# Reading a binder interface, one mutation at a time

How does a small protein hold on to a surface that is greasy in one place and charged in the next? That is the problem posed by the target here, a RusA family crossover junction endodeoxyribonuclease from Oligoflexus. Enzymes of this family cut the four-way DNA junctions that form during recombination.

The site is built mostly from strands and loops. Val78, Leu79, Val81, Ile132, Leu134 and Phe147 offer oily surface, while Lys25, Arg130, Arg149, Glu140 and Glu145 bring charge. Nearby loops add prolines, Lys92 and Val94. A good partner has to bury grease against grease without stranding a charge or a polar group.

Target sequence: MKRSPARNADRAQINVERQSVDTTKFTIPIEPEGKKEARRTRGGHVFKHPDTRKRMDEIAESICSQYQGELLRGPLQVLIVAYRSRPKSKPKAVYVDVKPDWDNISKLVCDAATQSGVLWDDDCQIVDGRSIKLYAPPGEPGWIELFVRRHPAATLSKQAAAVSTEALWDTMYVA

The binder is a minibinder of 63 residues. Its third and fourth helices supply most of the contacts, with help from Glu35 on the second helix and from Phe63 at the tail end.

Starting design: SIKELPEIFLYILKNKLKSEEELKKMFKEILDLAEKNGEIDIYQKFAQEVSDKYPSFFFSFYF

Structure prediction before any mutation:
Amino acid sequence: MKRSPARNADRAQINVERQSVDTTKFTIPIEPEGKKEARRTRGGHVFKHPDTRKRMDEIAESICSQYQGELLRGPLQVLIVAYRSRPKSKPKAVYVDVKPDWDNISKLVCDAATQSGVLWDDDCQIVDGRSIKLYAPPGEPGWIELFVRRHPAATLSKQAAAVSTEALWDTMYVA
Amino acid sequence: SIKELPEIFLYILKNKLKSEEELKKMFKEILDLAEKNGEIDIYQKFAQEVSDKYPSFFFSFYF
């Protein structure tokens, strides 16, 4: 139970305010790659690809080393900008329209942020997320920028504040 | 000149001389012009400088 069942007596009055919150930015000096397909053993067991594990650990360490704030609670907005190292065949392209896929990069970064243990509890808190694939400057390695802020309209009405945390989870996993 | 547009934009953004909507439009127009002219070094340096100095603006531009 994440809040008191005695709603009328225990509800805090919540002023409806739109809070201005700063955006936290991480510069992660790790080439953007997607999660690789899980490997299978001869017995059919599935485990994470070793390169994916290493990449996640590196991203998580980078986030942990840069973040000095408190754990972010409640609804979040996230922007991920993946800068891929530029191949010689693409001297002037701005957007990356080849693999790795947008969603695989996003999932790797969000899983790594969760693994860091310092930024948020679970990426289900991301209610509004965007990822963009761009090329790095010529001759430079790729990197990742992660931007996070609390959702600007996170303050809820008194009535809406009675909704349990499990209702938020249900919006992520409605079946 | 396209080489001078980034510094003019950064001055306007720093001093809040235009609305956020106008600044987003200007930012997009400068980036589009750099891309159209094949000035990738200008494009990337400008975008990175805005991302580093004004991360909240950069964030809001992409939403």

Everything below, structures and outcomes alike, is computed from predicted complexes and judged at the interface; nothing has been measured. Each trial is compared with the current lead, which at first is the starting design. Try to answer each question before reading on.

## Phe59→Trp

Does Phe59→Trp leave binding unchanged? No, predicted binding goes down, and the lead stays as it is. In the lead, the binder's Phe59 sits on the fourth helix against the target's Thr23, Gln77, Val78, Leu79, Phe147 and Arg149. With Trp, the modelled complex is too uncertain to say where the new ring goes. Trp is aromatic like Phe but larger, so the likely difficulty is room.

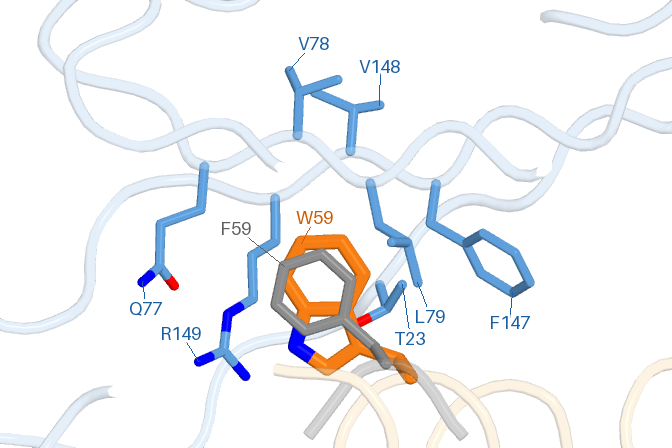
Phe59→Trp in close-up, with the old side chain in gray, the new one in orange, and the target's Thr23, Gln77, Val78, Leu79, Phe147, Val148 and Arg149 in blue. Each close-up shows one of several predicted models, with close polar atoms joined by dashes; the text goes by what most predictions agree on, which may be fewer bonds.

## Tyr43→Ile

How would you characterise the binding outcome of Tyr43→Ile? Impaired binding, by prediction, so Tyr43 stays. This residue is on the binder's third helix, where its ring rests against the target's Val94. The Ile variant gives no dependable placement to compare. Ile is still hydrophobic, so what the mutation removes is the broad aromatic ring and its hydroxyl, and that loss probably matters here.

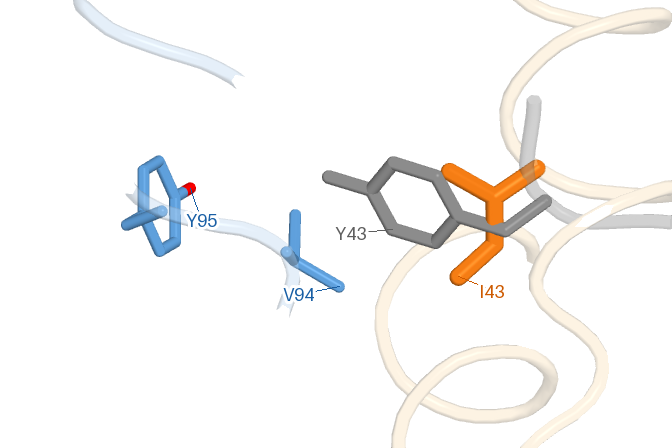
Tyr43→Ile in close-up, beside the target's Val94 and Tyr95.

## Ser51→Ile + Phe63→Tyr

Quick sanity check on Ser51→Ile + Phe63→Tyr: gain, loss, or wash? A predicted loss; neither mutation is kept. In the lead, Ser51 on the third helix hydrogen-bonds to the target's Lys25 and Glu145, and its backbone also bonds to Lys25. Phe63, in the binder's final loop, lies against the target's Val78, Asp128, Gly129 and Arg130. The variant's contacts can't be read with confidence. An Ile side chain cannot form hydrogen bonds, which may hurt beside Lys25 and Glu145, but the two mutations arrive together and the blame can't be divided.

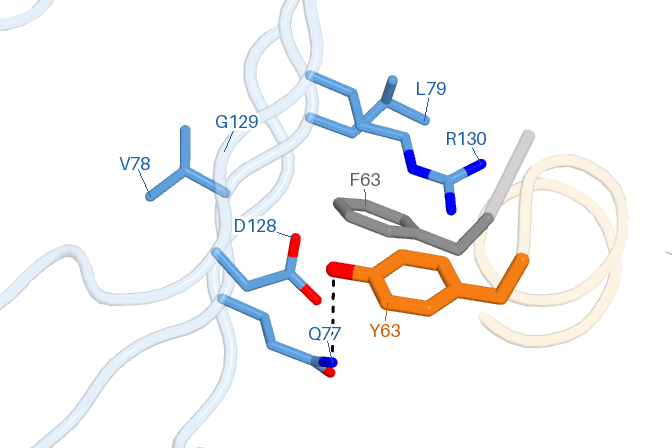
Phe63→Tyr in close-up, with the target's Gln77, Val78, Leu79, Asp128, Gly129 and Arg130.

## Ile40→Gln + Tyr43→Ile + Ser56→Asn

Does Ile40→Gln + Tyr43→Ile + Ser56→Asn render the binder less effective at binding the target? Yes, it is predicted to be less effective, and the lead is unchanged. Before the mutations, Ile40 covers the target's Lys92, Tyr43 meets Val94, and Ser56 on the fourth helix makes only slight contact with Thr23. Afterwards, no reliable arrangement emerges for any of the three. Tyr43→Ile also loses when tried alone, so it is a plausible contributor; the shares of the other two stay unknown.

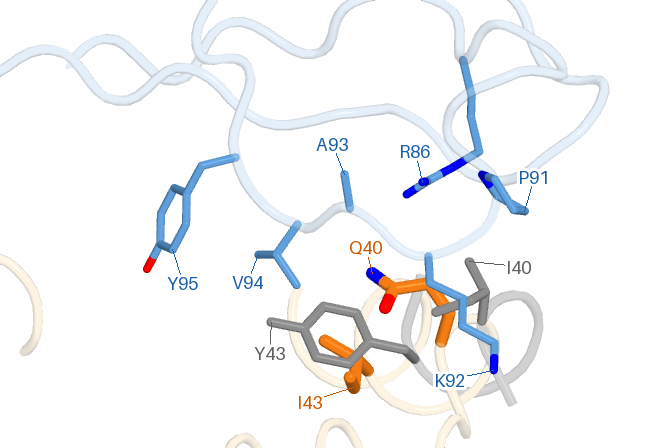
Ile40→Gln and Tyr43→Ile in close-up, near the target's Arg86, Pro91, Lys92, Ala93, Val94 and Tyr95.

## Gln48→Arg

Would the Gln48→Arg variant outcompete the current lead for the target? Yes, plausibly it would, according to the prediction, and Arg48 is carried forward. Gln48, on the third helix, hydrogen-bonds to the target's Glu145. Arg48 gives that up, forming a modelled salt bridge with Glu140 and lying against Trp143. A positive charge suits an acidic neighbour, which may account for some of the gain.

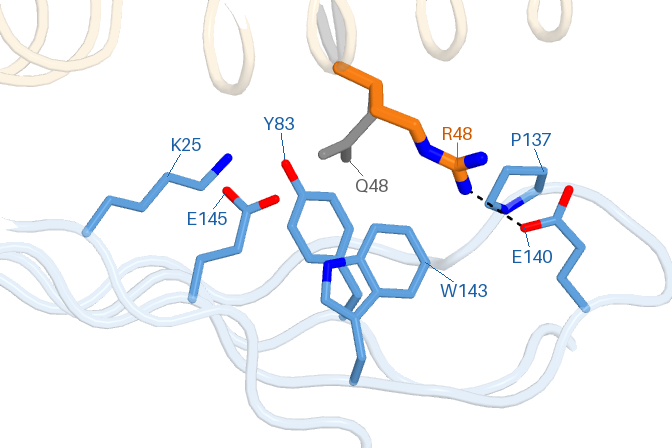
Gln48→Arg in close-up, with the target's Lys25, Tyr83, Pro137, Glu140, Trp143 and Glu145.

## Gln44→His + Phe59→Ile + Phe63→Gln

Does Gln44→His + Phe59→Ile + Phe63→Gln leave binding unchanged? No, predicted binding goes down, so all three mutations are dropped. In the lead, the side chain of Gln44 hydrogen-bonds to the backbone of the target's Tyr135 and touches Pro137. Phe59 and Phe63 both cover the strand surface around Val78 and Leu79. The variant's interface is too poorly defined to show what replaces these contacts. Swapping Phe63 for polar Gln probably costs hydrophobic cover, though the trial does not isolate it.

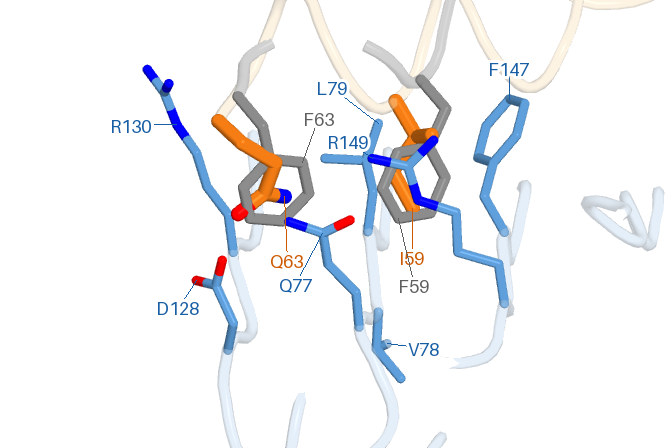
Phe59→Ile and Phe63→Gln in close-up, with the target's Gln77, Val78, Leu79, Asp128, Arg130, Phe147 and Arg149.

## Phe63→His

How would you characterise the binding outcome of Phe63→His? Impaired binding, as predicted, and Phe63 remains. Here the loop position is changed by itself. Phe63 presses against the target's Val78, Leu79, Asp128, Gly129 and Arg130, whereas the His variant has no trustworthy pose of its own. His keeps a ring but is smaller and more polar, a likely handicap on this partly oily patch.

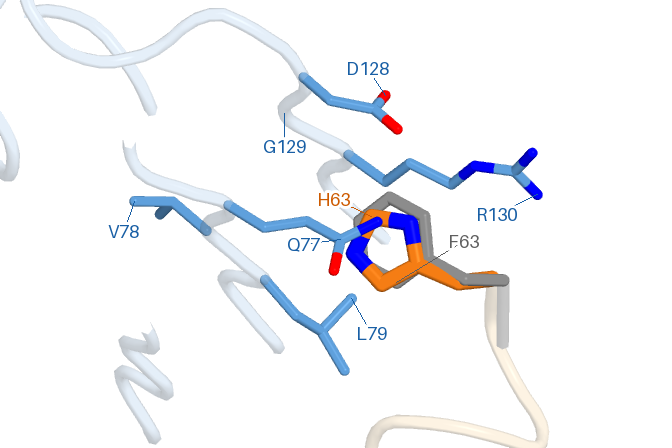
Phe63→His in close-up, the variant laid onto the earlier design's pose, with the target's Gln77, Val78, Leu79, Asp128, Gly129 and Arg130.

## Phe59→Tyr

Quick sanity check on Phe59→Tyr: gain, loss, or wash? A loss, and a large one by prediction; Phe59 stays. The change amounts to one added hydroxyl on a ring that the lead places among the target's Thr23, Gln77, Val78, Leu79, Phe147 and Arg149. The Tyr complex isn't predicted clearly enough to trace new contacts. The added polar group is probably unwelcome beside so much hydrophobic surface.

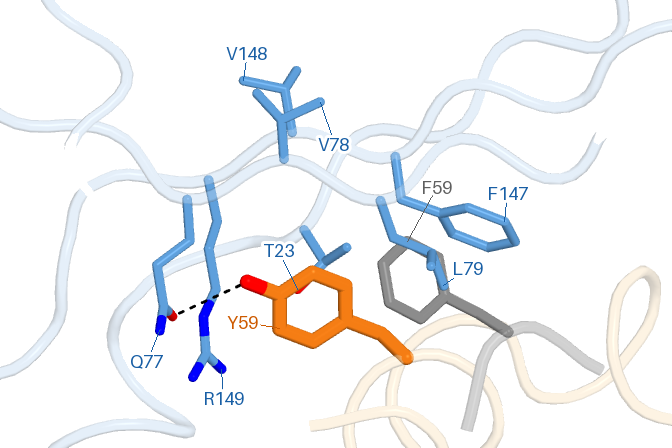
Phe59→Tyr in close-up, with the target's Thr23, Gln77, Val78, Leu79, Phe147, Val148 and Arg149.

## Gln44→Val

Does Gln44→Val render the binder less effective at binding the target? No; it is predicted to be equally effective, give or take, and the lead keeps Gln44. The Gln side chain's hydrogen bond to the backbone of the target's Tyr135 disappears. Val44 still touches Pro137 and adds Tyr83, while the binder's Ser51 gains contact with the target's Phe147 and Phe58 with Leu79. Perhaps the new hydrophobic contact offsets the lost hydrogen bond.

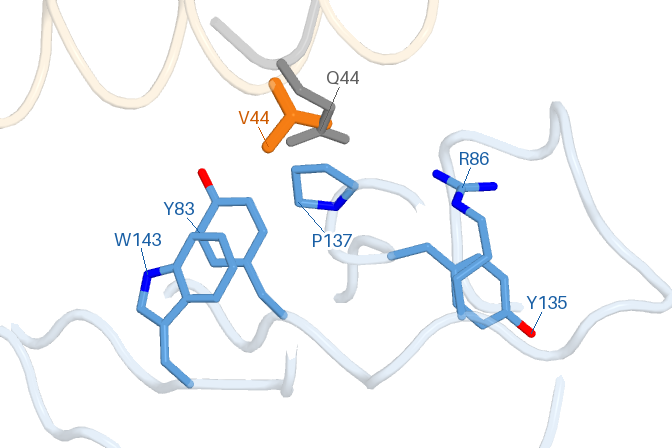
Gln44→Val in close-up, with the target's Tyr83, Arg86, Tyr135, Pro137 and Trp143.

## Phe59→Pro

Would the Phe59→Pro variant outcompete the current lead for the target? No, plausibly it would lose, and the predicted gap is large. Phe59 is kept. The mutation takes away the ring that meets the target's Thr23, Gln77, Val78, Leu79, Phe147 and Arg149, and the resulting complex can't be modelled with assurance. Pro also tends to disrupt helices, and position 59 lies within one, so the binder's own shape may suffer.

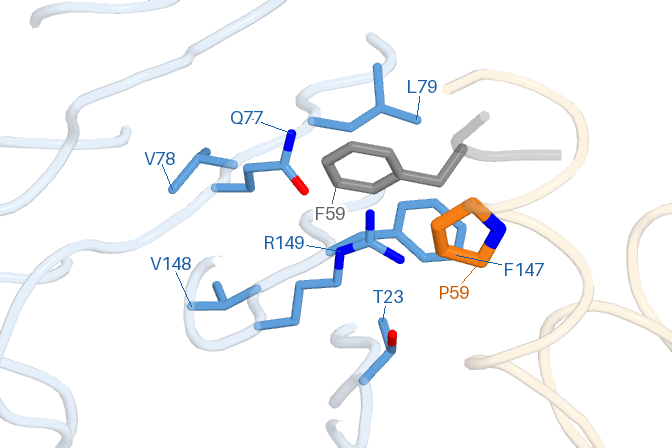
Phe59→Pro in close-up, with the target's Thr23, Gln77, Val78, Leu79, Phe147, Val148 and Arg149.

## Gln44→Asn

Does Gln44→Asn leave binding unchanged? No, predicted binding goes up, and Asn44 joins Arg48 in the lead. Asn carries the same amide group as Gln on a shorter side chain. Both hydrogen-bond to the backbone of the target's Tyr135 and both touch Pro137. The listed contacts are therefore the same before and after, and they don't explain the improvement.

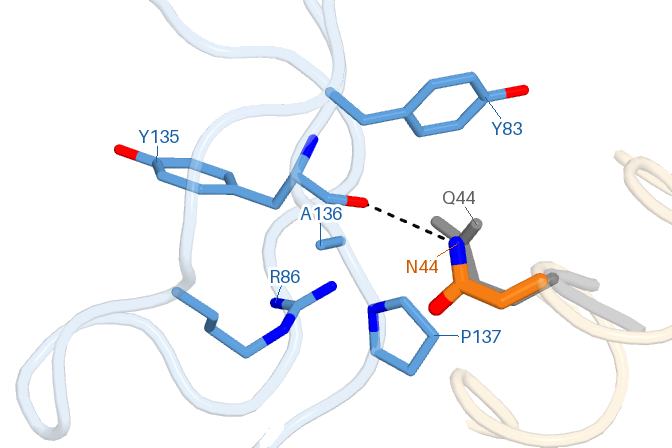
Gln44→Asn in close-up, with the target's Tyr83, Arg86, Tyr135, Ala136 and Pro137.

## Phe63→His, a second time

Now that the lead has changed, how would you characterise the binding outcome of Phe63→His? Impaired binding again, by prediction, and the lead holds. This time the new contacts can be seen. Phe63 sits snugly against the target's Gln77, Val78, Leu79, Asp128 and Arg130; His63 only grazes Val78, Leu79, Asp128 and Arg130. The smaller, more polar ring seems to cover this surface less well.

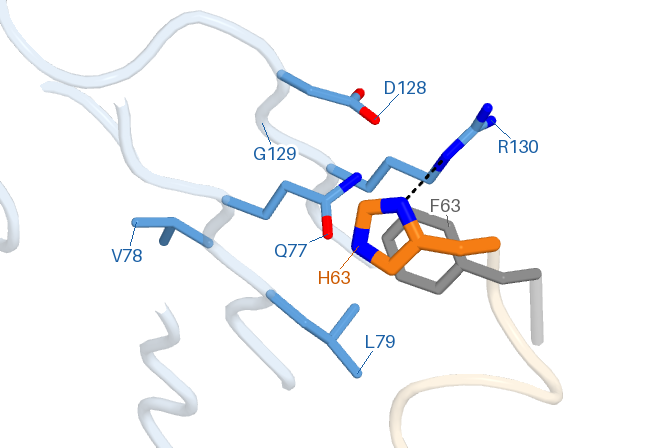
Phe63→His in close-up on the updated lead, with the target's Gln77, Val78, Leu79, Asp128, Gly129 and Arg130.

## Ala47→Met + Asp52→Asn

Quick sanity check on Ala47→Met + Asp52→Asn: gain, loss, or wash? A gain, predicted to be large, and both mutations enter the lead. Ala47, on the third helix, has no lasting contact with the target, while Met47 makes light contact with Tyr83 and Leu134. Asp52 forms a salt bridge with the target's Lys25 but also sits near the like-charged Glu145. Asn52 keeps a hydrogen bond to Lys25 without the negative charge. Relief from that repulsion may help, but nothing here separates Asn52's effect from Met47's.

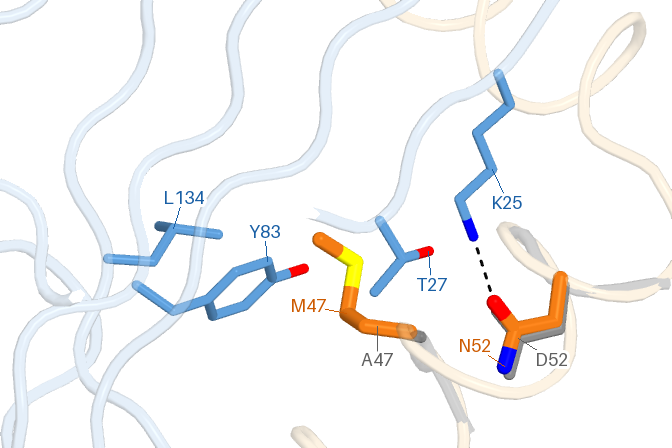
Ala47→Met and Asp52→Asn in close-up, with the target's Lys25, Thr27, Tyr83 and Leu134.

## Phe63→His, once more

Does Phe63→His render the binder less effective at binding the target in this newer setting? Yes, less effective, the prediction says, so Phe63 stays put. Phe63 lies against the target's Gln77, Val78, Leu79, Asp128 and Arg130. His63 keeps only faint contact with Gln77, Asp128 and Arg130, leaving Val78 and Leu79 uncovered. Weaker hydrophobic contact again looks like the probable cost.

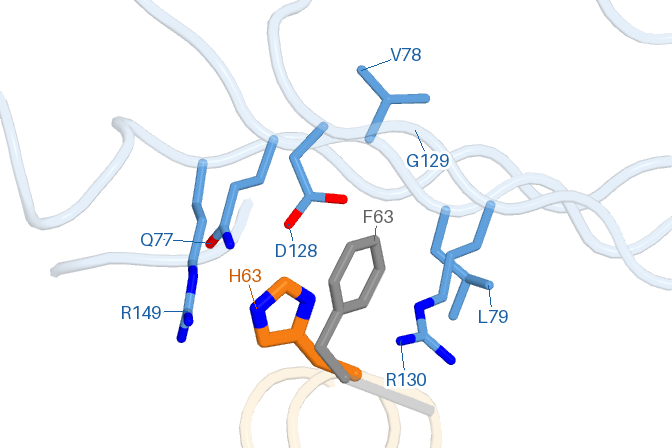
Phe63→His in close-up on the newer lead, with the target's Gln77, Val78, Leu79, Asp128, Gly129, Arg130 and Arg149.

## Ile40→Val

Would the Ile40→Val variant outcompete the current lead for the target? Plausibly not; the two look evenly matched in the prediction, and Ile40 stays for now. Ile40 contacts the target's Lys92. Val40, though slightly smaller, meets Arg86, Lys92 and Pro138, and the binder's Phe58 picks up the target's Val81. Both side chains are hydrophobic, which may be why the exchange is tolerated. The extra contacts bring no clear advantage.

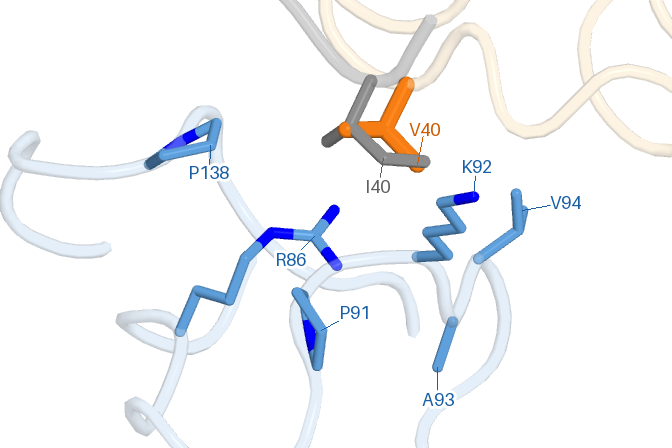
Ile40→Val in close-up, with the target's Arg86, Pro91, Lys92, Ala93, Val94 and Pro138.

## Lys16→Gly + Glu49→Lys + Phe59→Ile

Does Lys16→Gly + Glu49→Lys + Phe59→Ile leave binding unchanged? Yes, roughly unchanged by prediction, and none of the three is adopted. Positions 16 and 49 have no steady contact with the target before or after. Ile59 keeps Gln77, Leu79, Phe147 and Arg149 but gives up Thr23 and Val78.

Around it, the binder's Ser51 reaches the target's Phe147 and Ser60 hydrogen-bonds to Arg149. In exchange, the backbone bond from Ser51 to Lys25 is lost, as are Pro55's contact with Lys25 and Phe63's with Leu79. These gains and losses may roughly cancel.

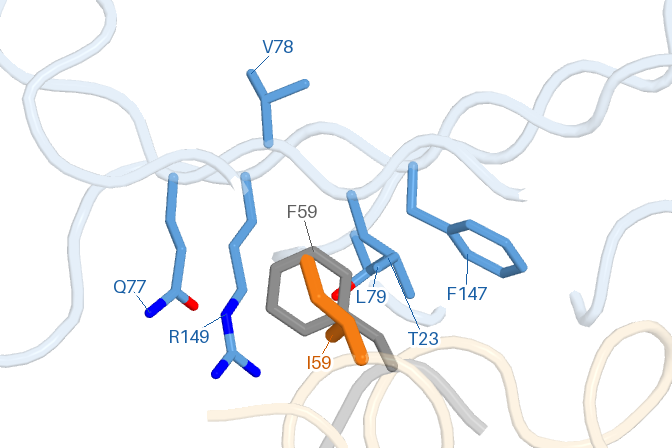
Phe59→Ile in close-up, with the target's Thr23, Gln77, Val78, Leu79, Phe147 and Arg149.

## Phe59→Trp, revisited

How would you characterise the binding outcome of Phe59→Trp on the present lead? Badly impaired binding, by prediction, and Phe59 remains. Yet Trp59 touches the same target residues as Phe59 does: Thr23, Gln77, Val78, Leu79, Phe147 and Arg149. The contacts alone don't explain the drop. Trp's greater bulk may strain the fit, but the list of neighbours cannot confirm it.

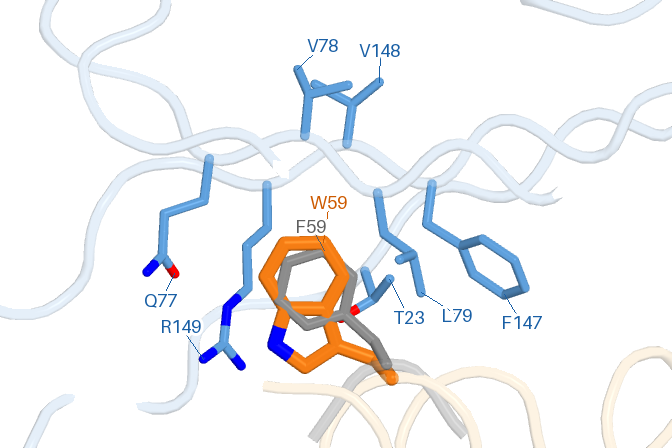
Phe59→Trp in close-up on the later lead, with the target's Thr23, Gln77, Val78, Leu79, Phe147, Val148 and Arg149.

## Ile40→Val + Ser56→Asp + Phe59→Ile

Quick sanity check on Ile40→Val + Ser56→Asp + Phe59→Ile: gain, loss, or wash? A predicted gain, and all three mutations are carried forward. Val40 again meets the target's Arg86, Lys92 and Pro138. Ile59 holds on to Thr23, Leu79, Phe147 and Arg149 while releasing Gln77 and Val78.

The largest change in contacts is at position 56. Ser56 hardly meets Val21 and Thr23, but the side chain of Asp56 hydrogen-bonds to the backbone of Asp22 and Thr23 and to Thr23's side chain, despite the like charge of Asp22 close by. Val40 alone was about even, which makes Asp56 a reasonable suspect for the gain, but no trial tests it alone.

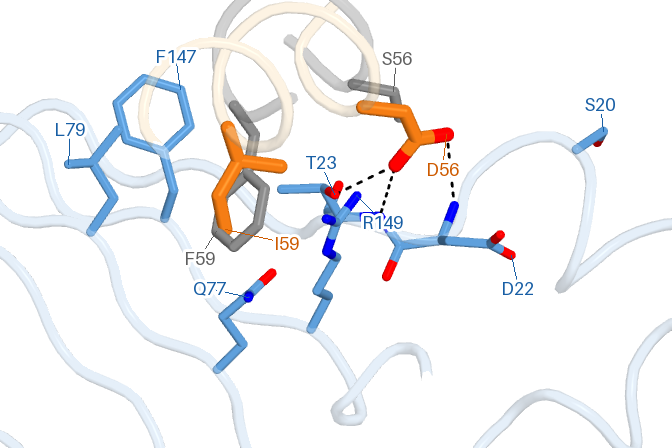
Ser56→Asp and Phe59→Ile in close-up, with the target's Ser20, Asp22, Thr23, Gln77, Leu79, Phe147 and Arg149.

## Arg48→Ser + Ser60→Ala

Does Arg48→Ser + Ser60→Ala render the binder less effective at binding the target? No; it comes out about equally effective in the prediction, and the lead keeps Arg48 and Ser60. Arg48's salt bridge with the target's Glu140 is gone, and Ser48 makes only passing contact with Trp143. Ala60 loses the hydrogen bond to Arg149 and stays just within reach of it. The contacts don't explain why these losses cost so little.

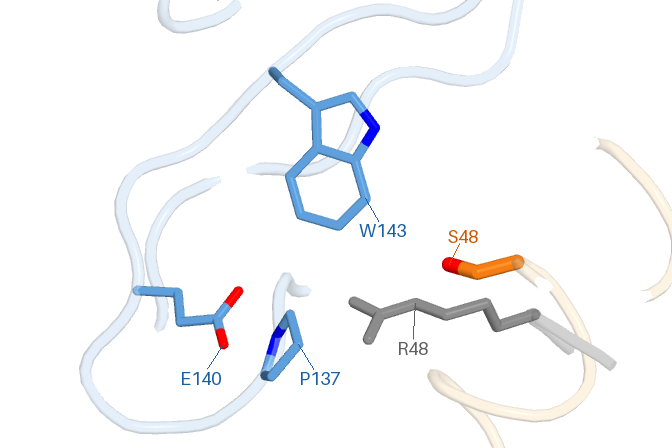
Arg48→Ser in close-up, with the target's Pro137, Glu140 and Trp143.

## The design that comes out ahead

The overall best is the lead formed by Ile40→Val + Ser56→Asp + Phe59→Ile, which also carries Asn44, Met47, Arg48 and Asn52. It is predicted to bind far better than the starting design, and its modelled interface is confident. Whether it binds in reality is unknown.

Final design: SIKELPEIFLYILKNKLKSEEELKKMFKEILDLAEKNGEVDIYNKFMREVSNKYPDFFISFYF

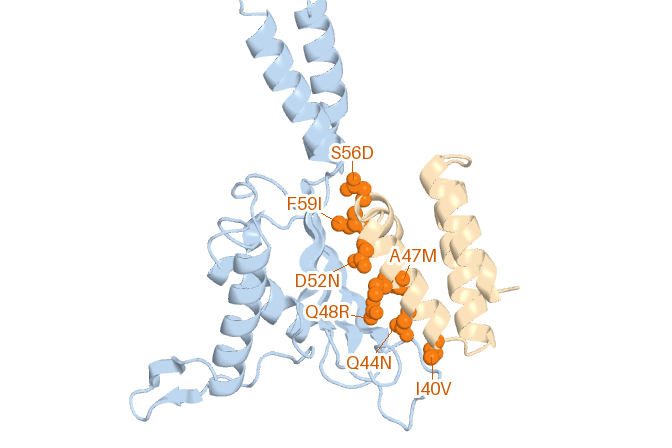
The whole final complex, with the target in pale blue, the binder in pale orange, and the side chains that differ from the start as orange spheres.

## What this target wants from a binder

The predictions favor a hydrophobic core on the fourth helix and the tail. Position 63 wants Phe: His loses each time it is tried alone, and Tyr and Gln appear only in losing combinations. Position 59 wants a hydrophobic side chain without excess bulk or added polarity. Phe serves well, and Ile is acceptable in some combinations, though it also appears in one that loses. Trp, Tyr and Pro are the ones to avoid.

On the third helix, position 43 favors Tyr over Ile, facing the target's Val94. Position 40 accepts Ile or Val about equally, while Gln has only been seen in a losing trio. At position 44, Asn does best, Gln and Val are close to each other, and His appears only in a loss with other mutations.

Polar positions call for more caution. Ser51 looks worth keeping near Lys25, though its replacement by Ile was tested only alongside another mutation. Asn52 and Met47 are favored as a pair, and Asp56 as part of a trio. Arg48 improves on Gln, yet the later swap to Ser, made together with Ala60, costs little, so its salt bridge should not be treated as essential.

Glu35, Pro55, Phe58 and Tyr62 also touch the target, but they were never varied, so their importance remains open. The broad lesson the predictions favor is to cover the oily strands with well-sized hydrophobic side chains, place polar groups where they can hydrogen-bond, and remember that a longer list of contacts does not guarantee a better binder.